The target, protein-export chaperone SecB from Erysipelothrix: MKESQFQFKNPVVLELVFTYNESFNHEEDFFLENEFTQSISRHETEPKAYVELELEVKSESNTPFYLKIKQASEFVWESDIFSKDEIDQLLSINAPTILLSYMRPIVSTITASSPLPAFNLPFIDFTSNE
The starting binder, a 74-residue minibinder: GYKLLEIEIEIEIEVEYDDDGKFIYFKLIITEKFKFDDDGNLIELTIRYRYEIVRDPDGDLWFRYQLTIRVRYR

Computed backbone of the complex, before any changes:
């Protein structure tokens, strides 16, 4: 099994902010802004990279809450086994997908624990560019 | 249904060398902004790609890639 050939450290949360809006008016419309940021930092020769995923959910008016979460992990591989193209794909698609899988339960738990009625925000898929 | 109203693309490039002509950093930022109409609702999408090459104090190069996607519903 070649699972050990592309490895990551368990993702860590670098920032988590959740603020419930006590003045939220349930009878008024509101606007949402969702922002996803993925960042990859890579040394020129070492077979490792630092990957971050950040989600910020907010609106500029009557919004039920503010949420920001930032996660990071180190990804390590064996350079003799993977081509350049394979590593590019693993870092641009697989690494963010792994971080997202760790982020989703944290976001779900925090929002479900708020005074709000069952409110879950959809996630933006970064792998599609329309 | 949805209808594309506007596309805007901005590109920023920067290169820096020290006084001896040694490479310090390179920066490329591409920002794409789209506006859509969905039955009277304005949707704004911003996609930003940022690519940097930076020499650290030890002389080693670092490659940084960042992708930001922002969706605003008006």
């Amino acid at each position: 099994m070649k699972e050990s050939q592309f490895q990551f450290k368990n993702p860590v949360v670098l920032e988590l902010v959740f603020t419930y809006n006590e003045s939220f008016n349930h009878e008024e419309d509101f606007f949402l802004e969702n922002e996803f940021t993925q960042s990859i930092s890579r040394h020129e020769t070492e077979p490792k990279a630092y990957v971050e995923l950040e989600l910020e959910v907010k609106s500029e008016s009557n919004t039920p809450f503010y949420l920001k979460i930032k996660q990071a992990s180190e990804f390590v591989w064996e350079s003799d086994i993977f081509s350049k193209d394979e590593i590019d794909q693993l870092l641009s698609i697989n690494a963010p997908t792994i971080l997202l899988s760790y982020m989703r339960p944290i976001v779900s738990t925090i929002t479900a624990s708020s005074p709000l009625p069952a409110f879950n925000l959809p996630f933006i898929d970064f792998t599609s560019n329309e | 249904g949805y209808k594309l109203l506007e596309i805007e693309i901005e590109i920023e490039i920067e290169v820096e060398y020290d006084d001896d002509g040694k490479f310090i950093y390179f920066k490329l930022i591409i920002t794409e902004k789209f506006k859509f109409d969905d039955d009277g609702n304005l949707i704004e999408l911003t996609i930003r790609y940022r690519y940097e090459i930076v020499r650290d104090p030890d002389g080693d190069l670092w490659f940084r890639y960042q992708l930001t996607i922002r969706v605003r519903y008006r």

SecB is a chaperone that keeps proteins unfolded until they are exported. The site here is a strand of the target running from Leu32 to His43, flanked by loop residues such as Phe30, Phe31, Glu44, Lys58 and Glu60. The binder lays its fourth strand, residues 60 to 73, alongside in the opposite direction, so the two chains pair backbone to backbone. Binder Leu61 pairs with target Glu44, Phe63 with Arg42, Tyr65 with Ile40, Leu67 with Gln38, Ile69 with Phe36, Val71 with Asn34 and Tyr73 with Leu32.

Side chains add to this pairing. Binder Trp62 lies against target Arg42, His43 and Tyr50. Gln66 hydrogen-bonds to Ser39, Arg70 forms salt bridges with Glu33 and Glu35, and Arg72 forms one with Glu60. Structures and outcomes alike are computed, not measured, and any of these predicted effects on binding may prove wrong.

## Y49R

In simulations of the complex, the Y49R variant is predicted to bind more favorably than the starting design. Residue 49 sits on the binder's third strand, away from the interface, and neither the old tyrosine nor the new arginine holds a steady contact with the target. The contacts therefore don't explain the gain. One possibility is that an added positive charge helps at a distance, given how many glutamates line the site. Arg49 is carried forward.

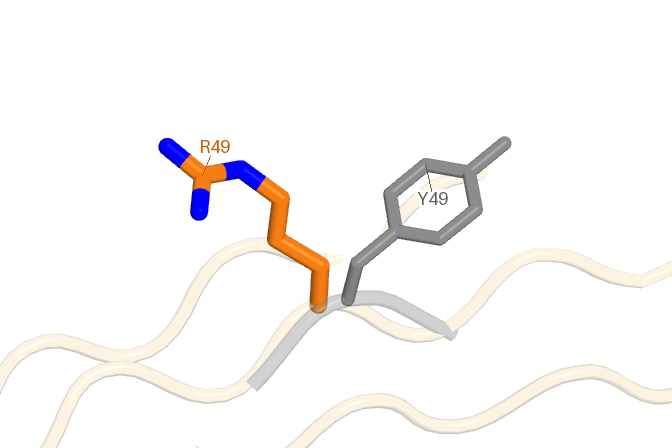
Close-up of Y49R, with the old side chain in gray and the new one in orange; no target residue (these would be blue) is close enough to be drawn. Dashes in these pictures mark polar contacts in a single prediction; a bond that most other predictions lack is treated as absent in the text.

## L67T/V71H/R72Y

The L67T/V71H/R72Y variant of this binder is predicted to be a far weaker binder than the best design so far. All three residues lie on the pairing strand. Thr67 and His71 keep the backbone hydrogen bonds to target Gln38 and Asn34 that Leu67 and Val71 made. The clearer change is at 72: arginine rests on Phe31 and Glu33 and bridges to Glu60, while tyrosine keeps the first two contacts and loses the bridge. Neighboring Tyr73 gains contact with Asn34 and Pro122, which evidently doesn't compensate. Losing a positive charge beside Glu60 probably hurts, though the three edits can't be separated. The design is set aside.

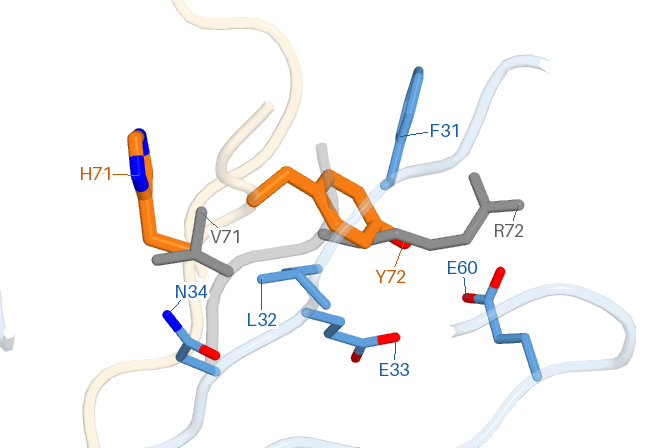
Close-up of R72Y and V71H, with target residues Phe31, Leu32, Glu33, Asn34 and Glu60.

## D60S/Y65F/Y73L

For D60S/Y65F/Y73L, predicted affinity is at parity with the best design so far. At the start of the strand, Ser60 keeps both the hydrogen bond to target His43 and the contact with it that Asp60 had. Phe65 keeps the backbone pairing with Ile40. At the far end, Leu73 still pairs with Leu32 through its backbone but gives up the hydrogen bond Tyr73 made to Asn34. Since most of the contacts survive, the flat result is plausible, and that one lost bond seems to matter little. The best design stays as it was.

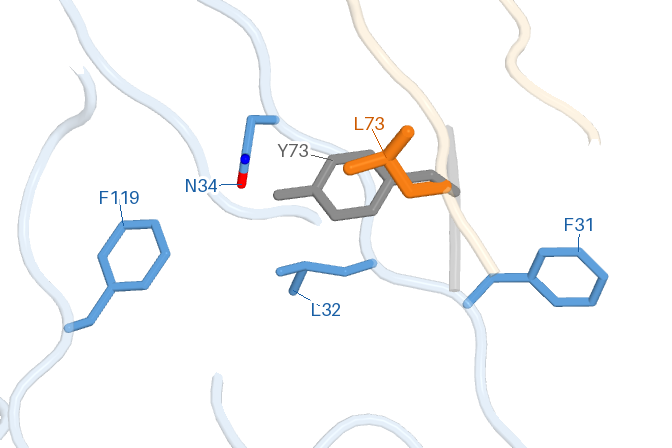
Close-up of Y73L, with target residues Phe31, Leu32, Asn34 and Phe119.

## R70E

The binder with R70E is, by prediction, a weaker hit than the best design so far. Arg70 sits on the pairing strand beside target Glu33 and Glu35 and bridges to both. Glu70 places a negative charge beside those same two glutamates. It does find a new salt bridge with Lys58, but repulsion from the acidic pair likely outweighs it. Because this edit stands alone, the predicted loss belongs to it. Arg70 stays.

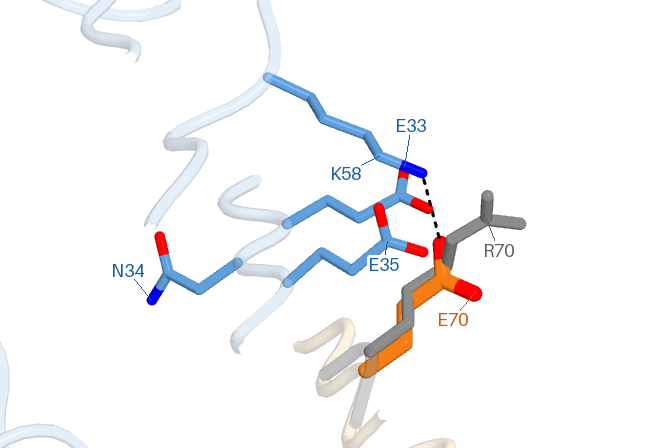
Close-up of R70E, with target residues Glu33, Asn34, Glu35 and Lys58.

## W62F/R72E/R74S

The model suggests that W62F/R72E/R74S hinders recognition of SecB relative to the best design so far. Phe62 still covers target Arg42 and His43 and touches Ser41, but it no longer reaches Tyr50 as Trp62 does. Glu72 loses the bridge to Glu60 and now sits near Glu33 with a like charge. Ser74, in the terminal loop, drops the contacts Arg74 had with Asp29 and Phe31, including a salt bridge to Asp29. Tyr73 also loses its backbone pairing with Leu32. Removing two positive charges from an acidic surface is a likely cause, but the edits came together and none can be singled out. The design is not kept.

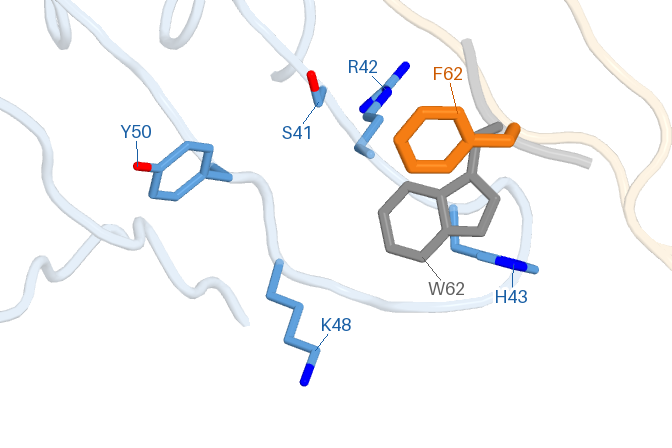
Close-up of W62F, with target residues Ser41, Arg42, His43, Lys48 and Tyr50.

## Y73Q

Y73Q is worth a look, because it is predicted not to move binding from the best design so far. Tyr73 closes the paired strand, with a backbone hydrogen bond to target Leu32 and another hydrogen bond to Asn34. Gln73 keeps the first and loses the second. Tested alone, the edit suggests that neither the aromatic ring nor the bond to Asn34 is needed here. The best design keeps Tyr73.

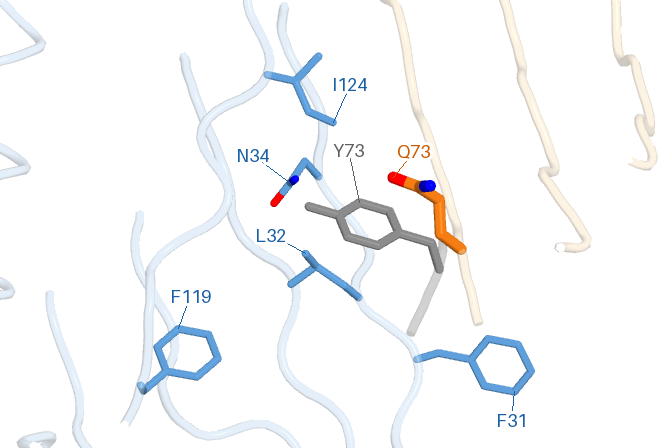
Close-up of Y73Q, with target residues Phe31, Leu32, Asn34, Phe119 and Ile124.

## F63K/R70W/Y73M

In simulations of the complex, the F63K/R70W/Y73M variant is predicted to bind less favorably than the best design so far. Lys63 keeps the backbone pairing with target Arg42, but the contact Phe63 made with Glu44 disappears. Trp70 hydrogen-bonds to Glu33 and rests against it, without the two salt bridges of Arg70 or its contact with Glu35. Met73 keeps the pairing with Leu32 and loses the bond to Asn34. The thinner contacts at 63 and 70 may both contribute, and this design can't say which matters more. None of the edits is carried forward.

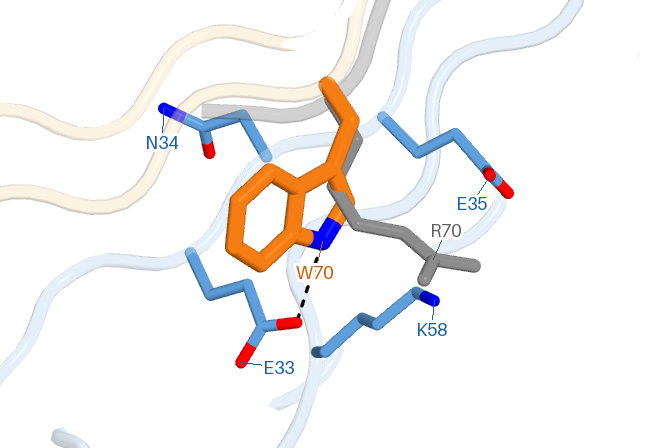
Close-up of R70W, with target residues Glu33, Asn34, Glu35 and Lys58.

## Q66N/R70Q

The Q66N/R70Q variant is predicted to be a weaker binder than the best design so far. Asn66, one carbon shorter than Gln66, keeps the hydrogen bond to target Ser39 but shifts its packing from Thr37 to Ser39. Gln70 hydrogen-bonds to Glu33, yet it has no charge to pair with the glutamates and loses touch with Glu35. The poorer fit to the acidic pair is a reasonable suspect, although the shorter side chain at 66 may share the blame. Both original residues stay.

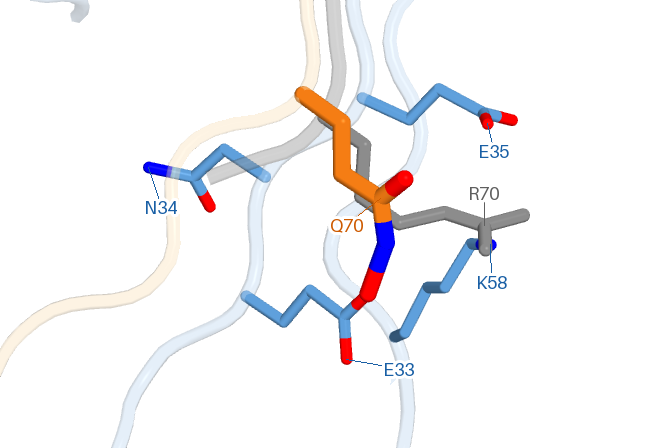
Close-up of R70Q, with target residues Glu33, Asn34, Glu35 and Lys58.

## R70I

For R70I, predicted affinity is at parity with the best design so far. Isoleucine has no charge and forms no salt bridge, but it still rests against both target Glu33 and Glu35, as Arg70 does. As a single edit, it suggests that the salt bridges are not strictly required in the prediction. Contact with both glutamates, free of repulsion, may be enough. Arg70 is retained.

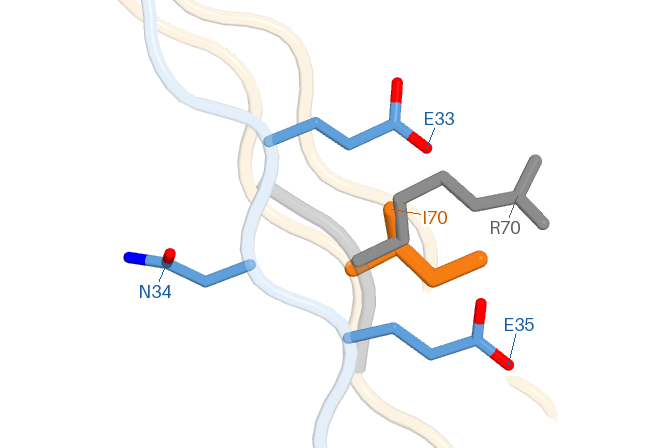
Close-up of R70I, with target residues Glu33, Asn34 and Glu35.

## L61V/R72W

The binder with L61V/R72W comes out as a weaker predicted hit than the best design so far. Leu61 pairs with target Glu44 through its backbone and makes a second backbone hydrogen bond to that residue; Val61 keeps the pairing and loses the second bond. Trp72 rests on Glu33 and hydrogen-bonds to Glu60, but it gives up the salt bridge and the contact with Phe31. Asp60 also loses its hydrogen bond to His43. A neutral ring is probably a poorer partner for Glu60 than a positive charge, with the change at 61 as a possible second cause. The design is dropped.

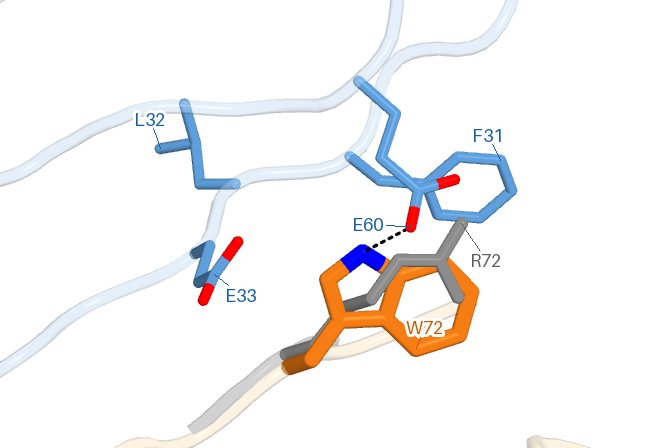
Close-up of R72W, with target residues Phe31, Leu32, Glu33 and Glu60.

## R64F/Q66E/Y73R

The model suggests that R64F/Q66E/Y73R does not affect recognition of SecB, compared with the best design so far. Phe64 rests against target Ser41 just as Arg64 does. Glu66 touches Thr37 and Ser39 but loses the hydrogen bond to Ser39. Arg73 keeps the backbone pairing with Leu32 without the bond to Asn34, and Trp62 drifts off Tyr50. The result could mean three neutral changes or a gain and a loss that cancel; the contacts don't decide it. The best design is unchanged.

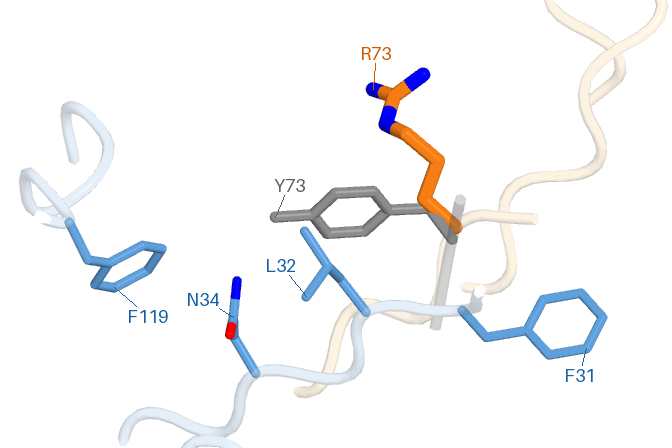
Close-up of Y73R, with target residues Phe31, Leu32, Asn34 and Phe119.

## W62S/R70L

W62S/R70L is worth a look, because it is predicted to impair binding badly against the best design so far. Trp62 covers target Arg42, His43 and Tyr50, and Arg70 bridges Glu33 and Glu35. The model doesn't settle on a reliable placement for the altered binder, so the new contacts of Ser62 and Leu70 can't be read. Serine is far too small to replace the broad surface of tryptophan, which is a plausible reason, but the pair is not separated. Both edits are discarded.

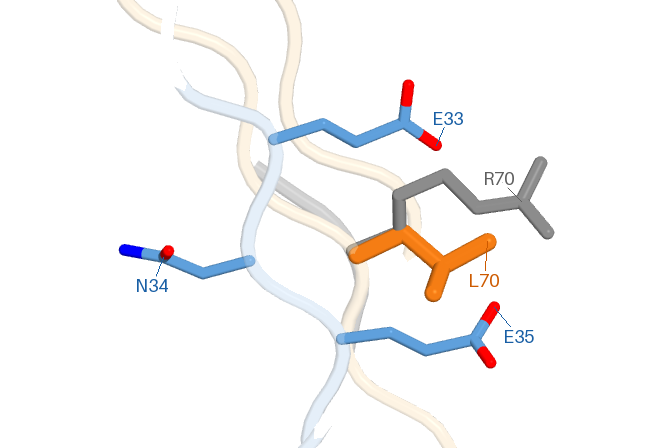
Close-up of R70L, laid onto the earlier design's pose, with target residues Glu33, Asn34 and Glu35.

## F63D/Y65Q/R70Y

In simulations of the complex, the F63D/Y65Q/R70Y variant is predicted to bind less favorably than the best design so far. Asp63 and Gln65 keep their backbone pairings with target Arg42 and Ile40, but Asp63 loses the contact Phe63 had with Glu44. Tyr70 touches Glu33, Glu35 and Lys58 and hydrogen-bonds to Glu33, in place of two salt bridges. Trp62 picks up Lys48. Putting a negative charge at 63, near Glu44, is a likely problem, though the other two edits may add to it. The design goes no further.

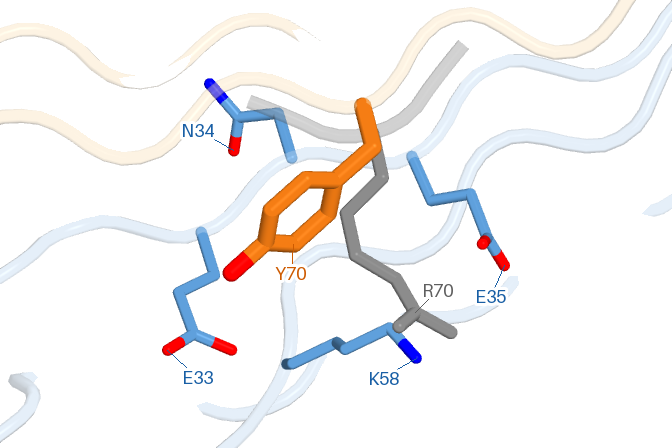
Close-up of R70Y, with target residues Glu33, Asn34, Glu35 and Lys58.

## R64F/Y73Q

The R64F/Y73Q variant is predicted to be a stronger binder than the best design so far. Phe64 keeps the contact with target Ser41 that Arg64 had, and neighboring Phe63 now also rests on Arg42. Gln73 keeps the backbone pairing with Leu32 and loses the bond to Asn34. Two other contacts go: Trp62 with Tyr50, and the hydrogen bond from Thr68 to Thr37. Y73Q alone was neutral in this same background, so the predicted gain appears only once R64F joins it. The added aromatic surface may help, but R64F has not been tried by itself. Both edits are carried forward.

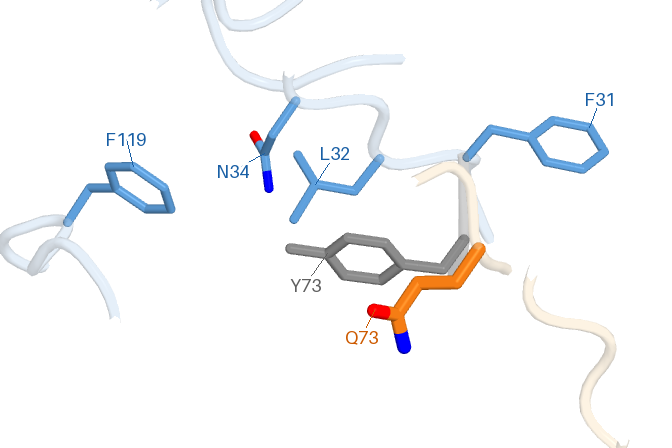
Close-up of Y73Q, with target residues Phe31, Leu32, Asn34 and Phe119.

## L4V/D56M/R74N

For L4V/D56M/R74N, the change in predicted affinity is a gain over the best design so far. Residue 4, on the first strand, and residue 56, on the third, have no steady contact with the target before or after. In the terminal loop, Asn74 rests against target Phe31, as Arg74 does. With the contacts essentially unchanged, nothing at the interface explains the improvement, and no single edit can be credited. All three are carried forward.

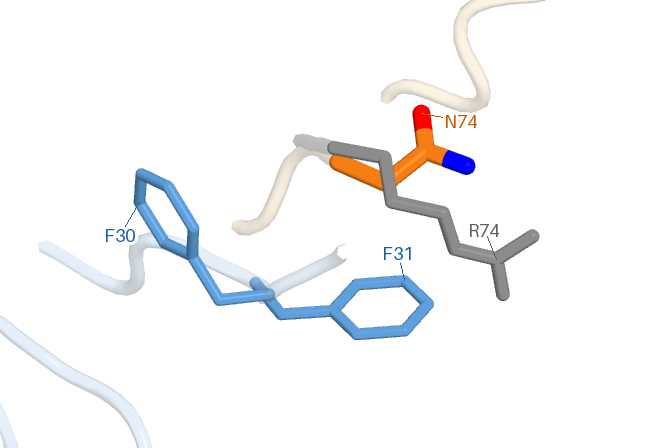
Close-up of R74N, with target residues Phe30 and Phe31.

## R49E/F64L/Q73K

The binder with R49E/F64L/Q73K is, by prediction, a far weaker hit than the best design so far. Glu49, like Arg49, has no steady target contact. Leu64 keeps only a loose touch on target Ile40 and Ser41, where Phe64 sits firmly on Ser41, and Phe63 loses Arg42. Lys73 keeps the pairing with Leu32, and Thr68 regains its bond to Thr37. Swapping a positive charge for a negative one near an acidic target, and an aromatic ring for a smaller side chain, could both hurt; the edits are not separated. The design is rejected.

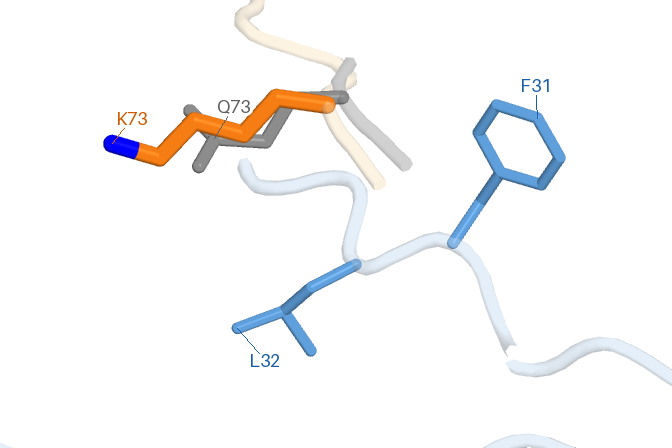
Close-up of Q73K, with target residues Phe31 and Leu32.

## The best design overall

The best design overall is the one carrying L4V, Y49R, D56M, R64F, Y73Q and R74N, and it is predicted to bind far better than the start. Its sequence: GYKVLEIEIEIEIEVEYDDDGKFIYFKLIITEKFKFDDDGNLIELTIRRRYEIVRMPDGDLWFFYQLTIRVRQN

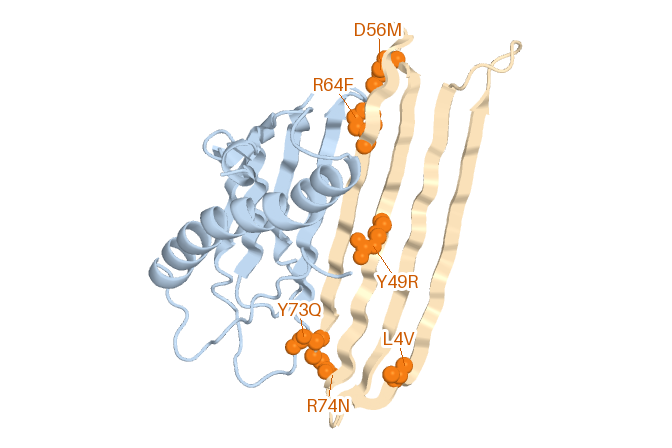
The whole final complex, with the target in pale blue, the binder in pale orange, and the side chains that differ from the start shown as orange spheres.

## What SecB wants from a binder

The predictions favor a strand that pairs along target residues 32 to 44, with side chains chosen for an acidic neighborhood. Pairing alone is not enough, since several designs predicted to be weaker keep most or all of it.

Position 70 faces Glu33 and Glu35. Arginine suits it and isoleucine does as well, while glutamate, tested alone, is the choice the predictions most clearly disfavor. Glutamine, tryptophan, tyrosine and leucine appear only in losing combinations, so their own effects remain uncertain. At 72, arginine is the safest choice: tyrosine, glutamate and tryptophan all lose the salt bridge to Glu60 and all sit in designs predicted to be weaker, though never alone.

Position 62 favors a broad aromatic side chain, tryptophan above all, over Arg42 and His43; phenylalanine and especially serine accompany predicted losses. Position 63 seems to want phenylalanine, as both lysine and aspartate lose contact with Glu44 in designs that fare worse. At 64, phenylalanine over Ser41 looks promising, and leucine looks doubtful.

Position 73 is forgiving. Glutamine is neutral alone, and leucine and arginine sit in designs that hold level, so the backbone pairing there seems to matter more than the side chain. Away from the interface, arginine at 49 is predicted to help for reasons the contacts don't show, and a negative charge there is best avoided until it is tested alone.